The target is ribosomal RNA large subunit methyltransferase E from Gammaproteobacteria.

Target sequence: MSKNVSYSKGEKYNSLSKKDGFRSRAAYKLIQIQKQNKIIKAGDKVLDIGSSPGGWSQVASNILGDSGSIIAIDILPMKEIKNVNFFQIDLKDVHRINLNKVSIVLSDIAPNISGVSIIDSENMKSLLEIEISIVDKFLKIGGKYLCKCFEGDSMIFLKNELKNRFRKIKRIKPDASRSTSKECYILGIDKI

Starting binder sequence: QTAEEELEEILSLLTPAQREALLAFIREEGLTPAEFLSVRTDVPPENDDNPNSPWGDVRYPARQ

Computed backbone of the complex, before any changes:
């Protein structure tokens, strides 16, 4: 019992000693995507999946200010962010939280990379299946979903699943053409 | 509206430290404001069988 209290105090201390600025370079990707696609607007209710250390939650909080709400979830701890309600939980357990529906679901999560292509693709697909079930349950009709994926089988899977759930989908690649990254994002618009 | 004006709108939502971090990132990447704000966005074609499809990773418009 007392050991768990020490862990909580350590997280609070780290939050107080953090650098000003963005907690992750992923924040810059969301800033670019937001400007181009205007995903987040005043009044939105946001669910940020895989939020730790908080880069995307910071960007969402800056855009919304006091005009909306943000729920952030991750298995990893996350330092407090103003106007962000964080739950440290496994993604599989999100259905146990009695959440009101949201207007936007954001996900910058990826599985641990094993270095074996087939295993990494199966891990990503399993993660995407859980996220799609969260979208089905918690995303409002008319809502938006922004999800990280990787070119290849997992992107094809995600595209095919989202075609029937959204009136429009887009592929977004924030990296320049000189990048070797297979990373991209799919944006679902106007949830059916 | 100019790229510089659009970037200033973004910066106005950020804390001073976040502004400095974003500007440093743009400088480190060697980007102009217009290049930073120009993100490649594709929509799939109806039958997604075109080898030059926007869903392929062919080119980014560097001169938007």
């Amino acid at each position: 019992m007392s050991k768990n209290v020490s862990y909580s105090k350590g997280e609070k201390y780290n939050s107080l000693s953090k650098k000003d600025g963005f907690r992750s370079r992923a924040a810059y990707k969301l800033i670019q995507i937001q400007k181009q696609n205007k995903i987040i607007k005043a009044g939105d209710k946001v669910l940020d999946i895989g939020s730790s250390p908080g880069g995307w939650s910071q960007v969402a909080s800056n855009i919304l200010g006091d005009s909306g709400s943000i729920i952030a979830i991750d298995i990893l701890p996350m330092k407090e962010i103003k106007n962000v309600n964080f739950f440290q939980i496994d993604l599989k357990d999100v259905h146990r939280i009695n959440l009101n529906k949201v207007s936007i679901v954001l996900s910058d999560i990826a599985p641990n990379i094993s270095g074996v292509s087939i295993i990494d693709s199966e891990n990503m697909k399993s993660l995407l299946e859980i996220e799609i079930s969260i979208v089905d349950k918690f995303l409002k009709i008319g809502g938006k979903y922004l999800c990280k994926c990787f070119e290849g089988d997992s992107m094809i899977f995600l595209k095919n699943e989202l075609k029937n759930r959204f009136r429009k989908i887009k592929r977004i690649k924030p990296d320049a053409s000189r990048s070797t990254s297979k990373e991209c994002y799919i944006l679902g618009i106007d949830k059916i | 509206q100019t790229a510089e004006e659009e970037l200033e709108e973004i910066l106005s939502l950020l804390t001073p430290a976040q502004r400095e971090a974003l500007l440093a990132f743009i400088r480190e990447e060697g980007l102009t404001p217009a290049e930073f704000l120009s993100v490649r966005t594709d929509v799939p074609p109806e039958n997604d069988d075109n080898p030059n499809s926007p869903w392929g990773d062919v080119r980014y418009p560097a001169r938007q």

All structures and binding effects described here are computed, not measured.

## Candidate 1: S38N/V43E

S38N/V43E is a far better predicted binder than the starting design and becomes the baseline. In a binder loop, Val43 only grazes the target's Lys168, Ile169 and Lys170, whereas Glu43 lies against Lys168 and forms a salt bridge. The binder's Asp42 and Pro54 also gain packing against target Arg171, while its Leu14 loses packing with target Asn62. Asn38 merely brushes target Ala176, so the new charge pair is the likelier contributor, though neither mutation is tested alone.

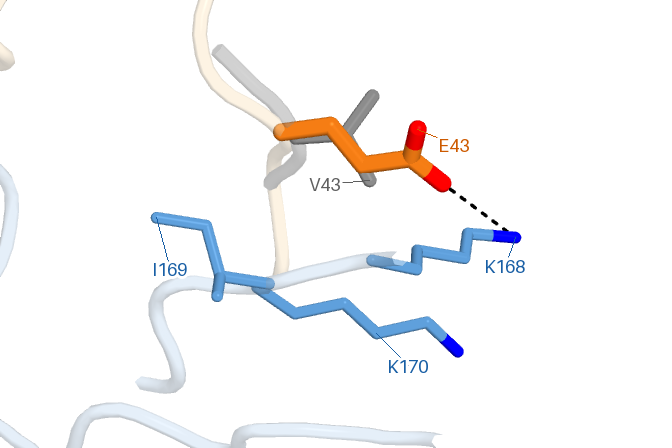
V43E beside target Lys168, Ile169 and Lys170, with the old side chain gray, the new one orange and target residues blue. Each close-up shows one of several predicted models, with close polar atoms joined by dashes; the text counts only contacts that most of the models share.

## Candidate 2: L14I/A21L

L14I/A21L is far inferior to the baseline by the score. The binder's loop residue Leu14 normally rests on target Phe22, and Ala21, in its second helix, makes a backbone hydrogen bond to target Tyr28. The variant has no reliable pose to inspect. Leucine may crowd the close approach to Tyr28, or branched isoleucine may fit Phe22 less well.

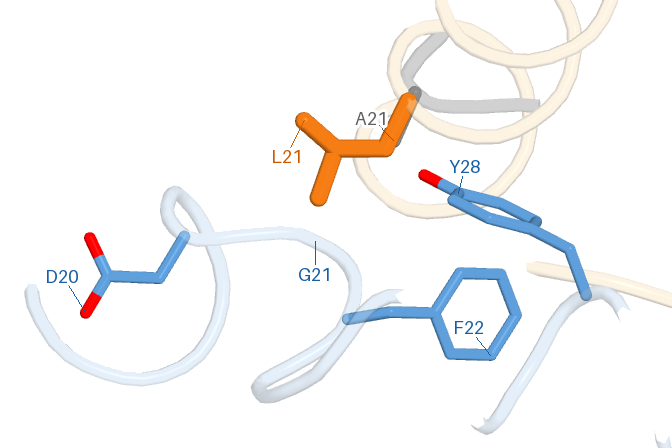
A21L laid onto the earlier pose, near target Asp20, Gly21, Phe22 and Tyr28.

## Candidate 3: E6K/F25Y/T41V

With E6K/F25Y/T41V, the design is a better predicted binder, and all three mutations carry forward. On the binder's strand, Thr41 makes only glancing contacts, but Val41 packs against target Lys170 and Ile172. Trading a hydroxyl for a methyl plausibly suits those aliphatic surfaces. Binder Lys6 still lies against target Lys35 despite the charge reversal, and binder Tyr25 keeps its ring on target Arg25 and Tyr28. Valine makes the visible difference, but the credit cannot be divided.

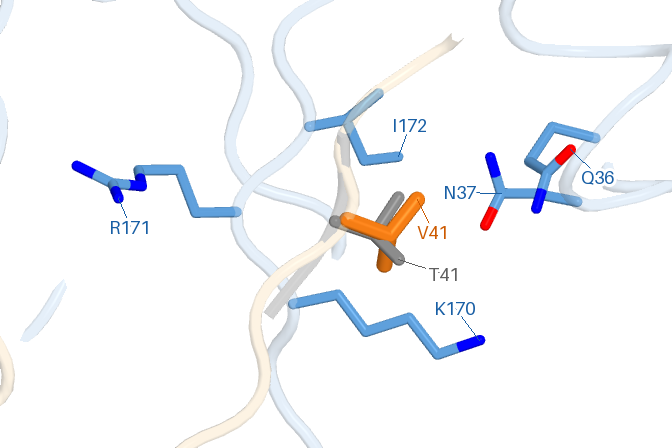
T41V among target Gln36, Asn37, Lys170, Arg171 and Ile172.

## Candidate 4: L13Y/A17T/W55E

L13Y/A17T/W55E yields a poorer predicted binder. Binder Tyr13 packs against target Asn62 and Ile63, which leucine only skimmed, and Thr17 stays on target Asp20. However, the binder's loop residue Trp55 had covered target Lys159, Ile169, Lys170 and Arg171. Glu55 finds no lasting partner, and the pose shifts. Losing the broad indole probably outweighs any gain, even with an acid offered to this basic patch.

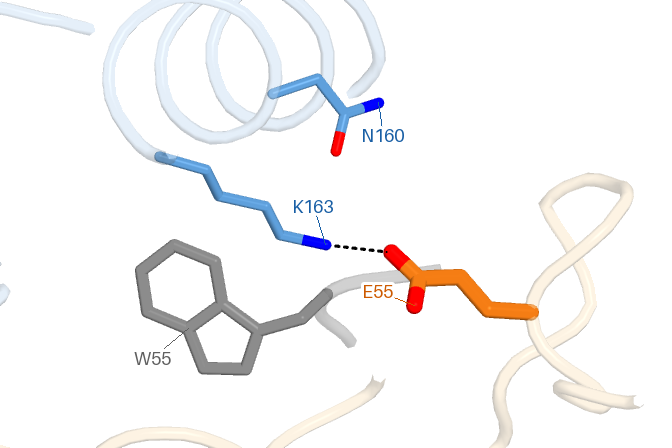
W55E, with the old binder laid onto the new pose, near target Asn160 and Lys163.

## Candidate 5: A21S/A62P

By the score, A21S/A62P is about level with the baseline, which stays unchanged. Binder Ser21 keeps the backbone hydrogen bond to target Tyr28 and adds a bond to the backbone of target Phe22, while binder Tyr25 gains one to target Lys29. Position 62, in the binder's tail, has no stable contact either way. The extra bonds may simply repay the cost of taking polar groups out of water.

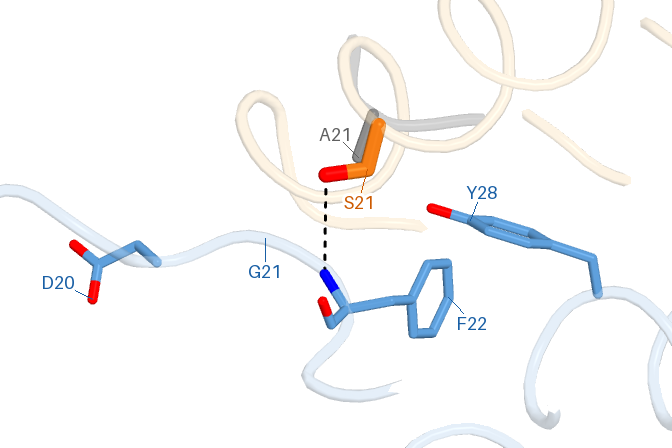
A21S beside target Asp20, Gly21, Phe22 and Tyr28.

## Candidate 6: R40Q/E43R

R40Q/E43R is a far poorer predicted binder, and it cannot be placed with confidence. In the baseline, binder Arg40 pairs backbone to backbone with target Lys173 but sits near the like charge of target Arg171. Glutamine could in principle keep that bond and ease the repulsion. Suspicion therefore falls on E43R, which replaces the salt-bridge partner of target Lys168 with another positive charge.

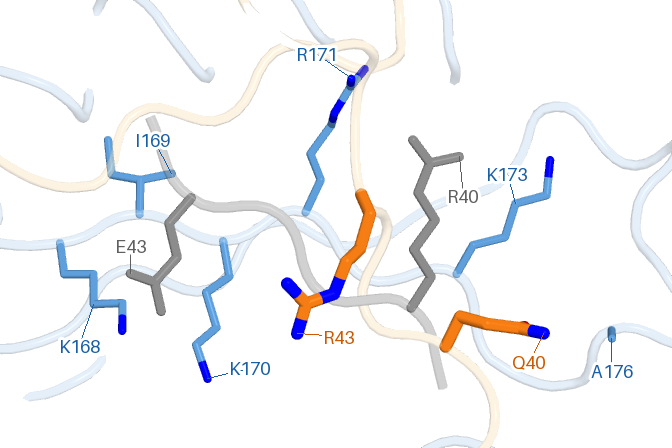
R40Q and E43R with target Lys168, Ile169, Lys170, Arg171, Lys173 and Ala176.

## Candidate 7: E29K/E43R

The pair E29K/E43R is far inferior by the score, again without a dependable pose. Glu29, on the binder's second helix, had bridged target Arg25 and Arg178, just as Glu43 bridged target Lys168. Both reversals would bring like charges together. E43R is shared with the previous candidate but never isolated, so its own cost is uncertain.

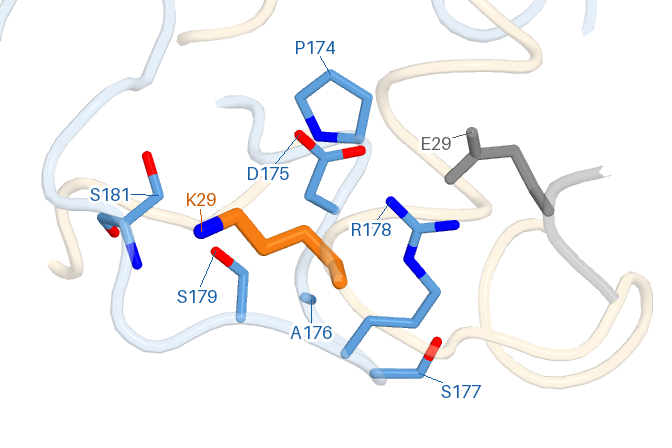
E29K laid onto the earlier pose, beside target Pro174 through Ser179 and Ser181.

## Candidate 8: L22K/D42T

L22K/D42T makes a much poorer predicted binder. In the baseline, the binder's helical Leu22 leans on target Tyr28, while Asp42 on its strand holds target Arg171 through backbone pairing, packing and a salt bridge. No convincing pose emerges for the variant. Presumably lysine is a poor substitute for nonpolar packing, and neutral threonine cannot replace the charge pair.

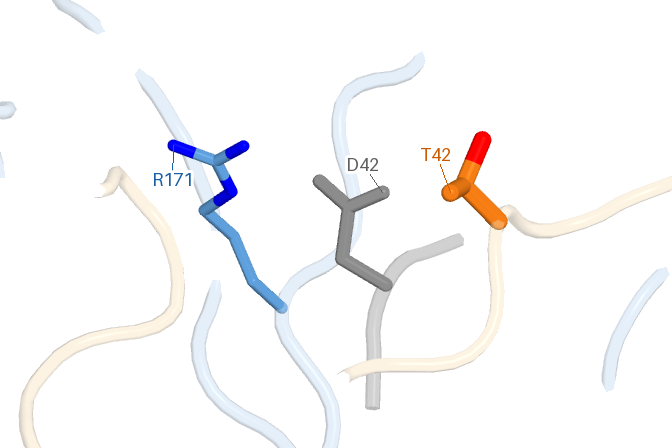
D42T laid onto the earlier pose, next to target Arg171.

## Candidate 9: Y25D/W55Y

Y25D/W55Y is markedly inferior by the score, with no trustworthy placement. Aspartate removes the binder ring that lies on target Arg25 and Tyr28, and a possible attraction to that arginine does not rescue the design. Tyrosine keeps binder position 55 aromatic but may be too small for the patch tryptophan spans. Either change could be responsible.

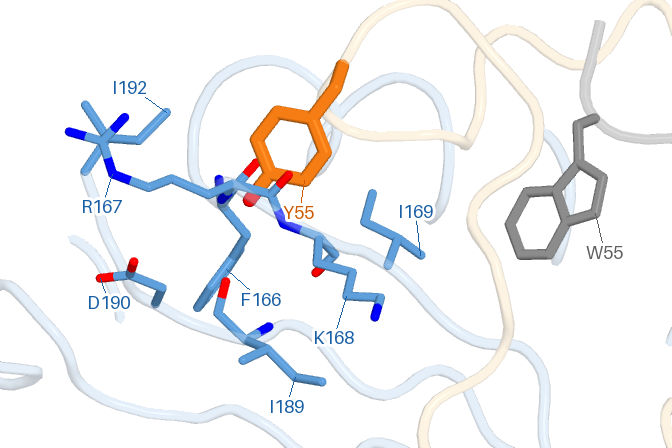
W55Y laid onto the earlier pose, with target Phe166 through Ile169, Ile189, Asp190 and Ile192.

## Candidate 10: I10V/L37F

I10V/L37F is superior by the score and becomes the new baseline. In the binder's first helix, the smaller Val10 preserves packing against target Ile31 and Lys35. In its third helix, Leu37 hardly reached target Lys35 and Gln36, whereas Phe37 settles against Lys35. A flat ring along the lysine's methylene chain is a plausible source of the gain, although valine may contribute.

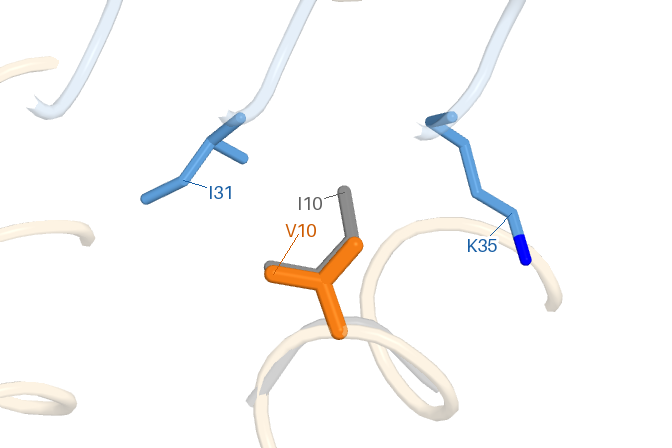
I10V against target Ile31 and Lys35.

## Candidate 11: E29F/L31I

Introducing E29F/L31I gives a poorer predicted binder. Binder Glu29 had salt bridges to target Arg25 and Arg178, plus a backbone hydrogen bond to the latter, but Phe29 only grazes Arg25. In the adjoining binder loop, Leu31 had rested against Arg178, a contact isoleucine does not sustain. These arginines appear to prefer an acid, with leucine alongside, over added hydrophobic bulk.

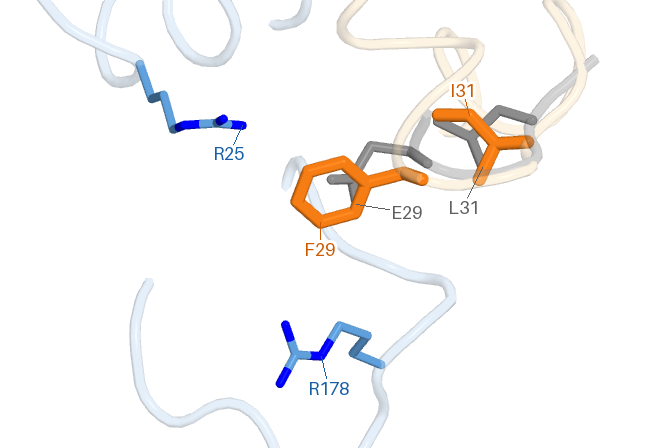
E29F and L31I beside target Arg25 and Arg178.

## Candidate 12: Q1E/W55M

Q1E/W55M proves far inferior by the score. At the binder's N terminus, Glu1 gains a salt bridge to target Lys35. Met55, however, keeps none of tryptophan's packing with target Met155, Lys159, Ile169, Lys170, Arg171 and Ile186. The pose moves, and binder Asp42 also loses its packing against Arg171. This suggests that the patch needs the indole's shape as well as its hydrophobicity.

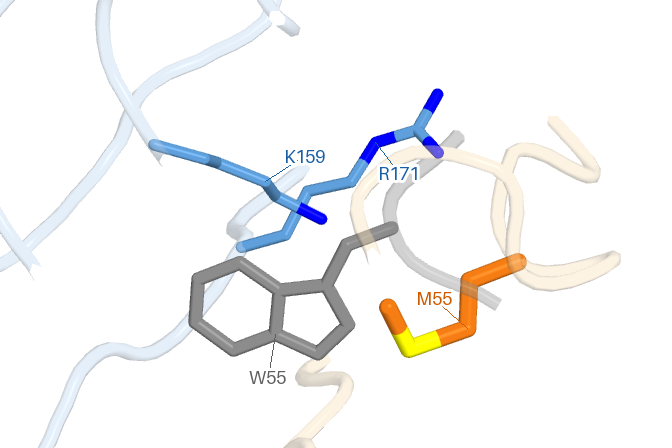
W55M, with the old binder laid onto the new pose, near target Lys159 and Arg171.

## Candidate 13: Q1F/Y25I

With Q1F/Y25I, the design is a far poorer predicted binder and lacks a credible pose. Binder Gln1 had only brushed target Lys35, so the loss of the Tyr25 ring from target Arg25 and Tyr28 is the likelier cause. That would fit phenylalanine and tyrosine both being accommodated, while the aspartate and isoleucine variants fare badly.

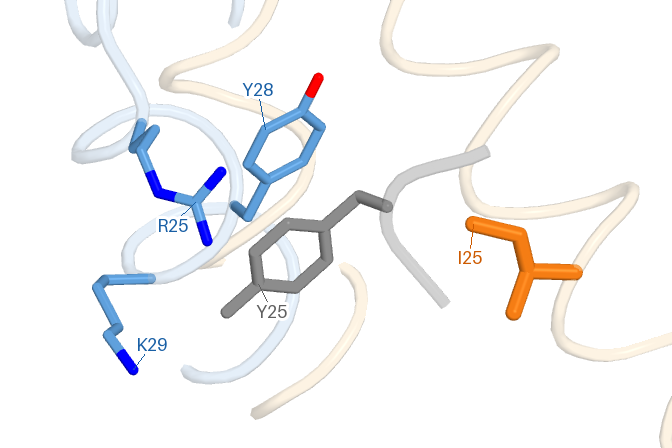
Y25I laid onto the earlier pose, beside target Arg25, Tyr28 and Lys29.

## Candidate 14: E43Q/R59W

By the score, E43Q/R59W is far inferior. In this baseline, binder Glu43 packs against target Lys168, though without its earlier salt bridge. Gln43 loses that packing and just skims target Ile169, as does Trp59, which replaces a binder loop arginine with no stable contact. The pose shifts. Neutralizing the acid may weaken attraction to this lysine-rich stretch, but the bulky tryptophan could also be disruptive.

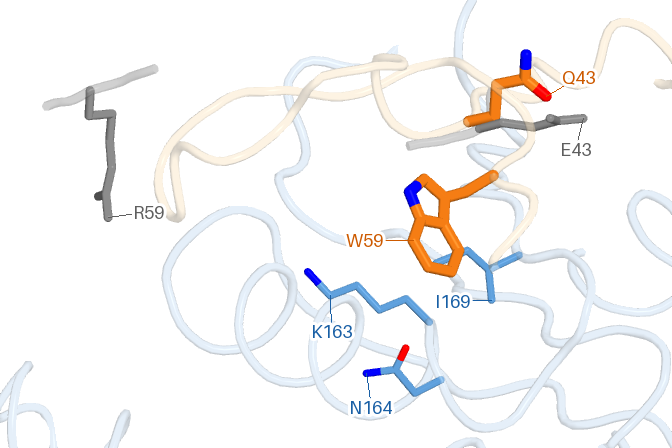
R59W and E43Q, with the old binder laid onto the new pose, near target Lys163, Asn164 and Ile169.

## Candidate 15: L14V/E29R

L14V/E29R is a much poorer predicted binder. The binder's shorter Val14 scarcely reaches target Phe22 and Asn62, both of which leucine packs against. Binder Arg29 retains the backbone hydrogen bond to target Arg178 but forfeits the salt bridges to it and to target Arg25. Lost packing and reversed charge probably both matter.

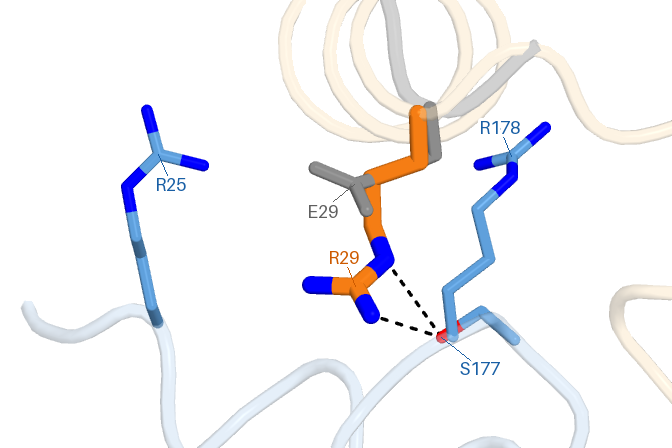
E29R near target Arg25, Ser177 and Arg178.

## Candidate 16: V39N/D42E

V39N/D42E comes out far inferior by the score. In the binder's loop, Asn39 still meets target Gln32 and Gln36 but loses valine's contact with Pro174. Binder Glu42 keeps the backbone bond and salt bridge to target Arg171 but not the packing, and binder Trp55 loses target Ile186. A looser fit is plausible, though these modest changes do not fully explain so large a drop.

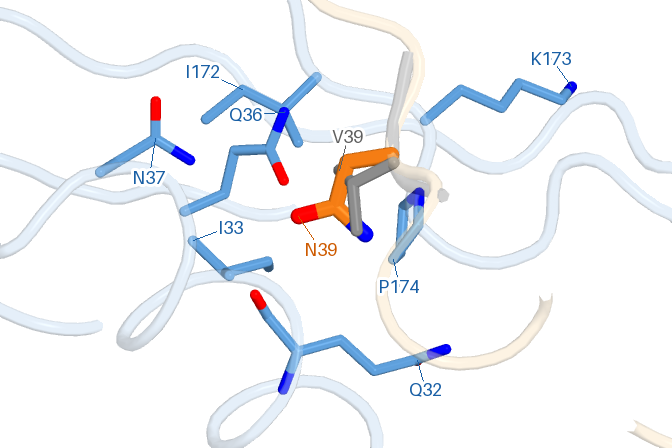
V39N among target Gln32, Ile33, Gln36, Asn37, Ile172, Lys173 and Pro174.

## What the predictions favor

The best design is candidate 10, which carries E6K/I10V/F25Y/L37F/S38N/T41V/V43E. It is a far better predicted binder than the starting design, with a confidently modelled interface.

Final binder sequence: QTAEEKLEEVLSLLTPAQREALLAYIREEGLTPAEFFNVRVDEPPENDDNPNSPWGDVRYPARQ

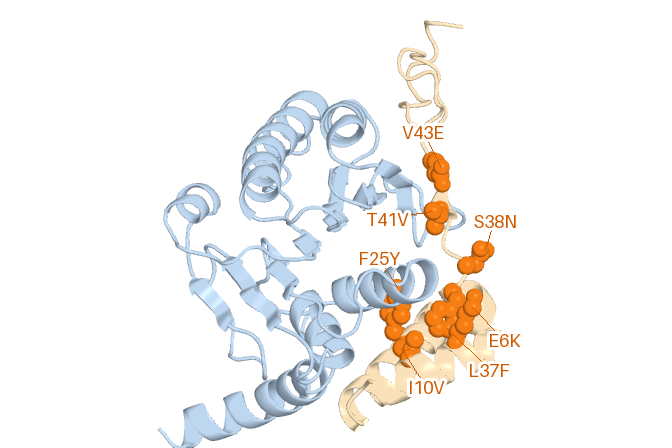
The final complex, with the target pale blue, the binder pale orange and side chains that differ from the start as orange spheres.

Since mutations always came in groups, the preferences at single positions are inferences. The predictions favor binder acids facing the target's basic residues: Glu29 at Arg25 and Arg178, the short Asp42 at Arg171, and Glu43 at Lys168. The binder's strand pairs its backbone with target Arg171 and Lys173, and a nonpolar Val41 suits target Lys170 and Ile172.

They also favor aromatic packing from the binder, with tryptophan at 55 across the target patch around Ile169, tyrosine or phenylalanine at 25 against target Arg25 and Tyr28, and phenylalanine at 37 along target Lys35. Binder leucines at 14, 22 and 31 and valines at 10 and 39 fill out the interface, and position 21 is best kept small.

The changes to avoid in the binder are positive charge at 29 or 43, loss of the ring at 25, charged or polar replacements at 22 and 39, and substitution of Trp55. In these predictions, a new contact elsewhere does not make up for losing that tryptophan.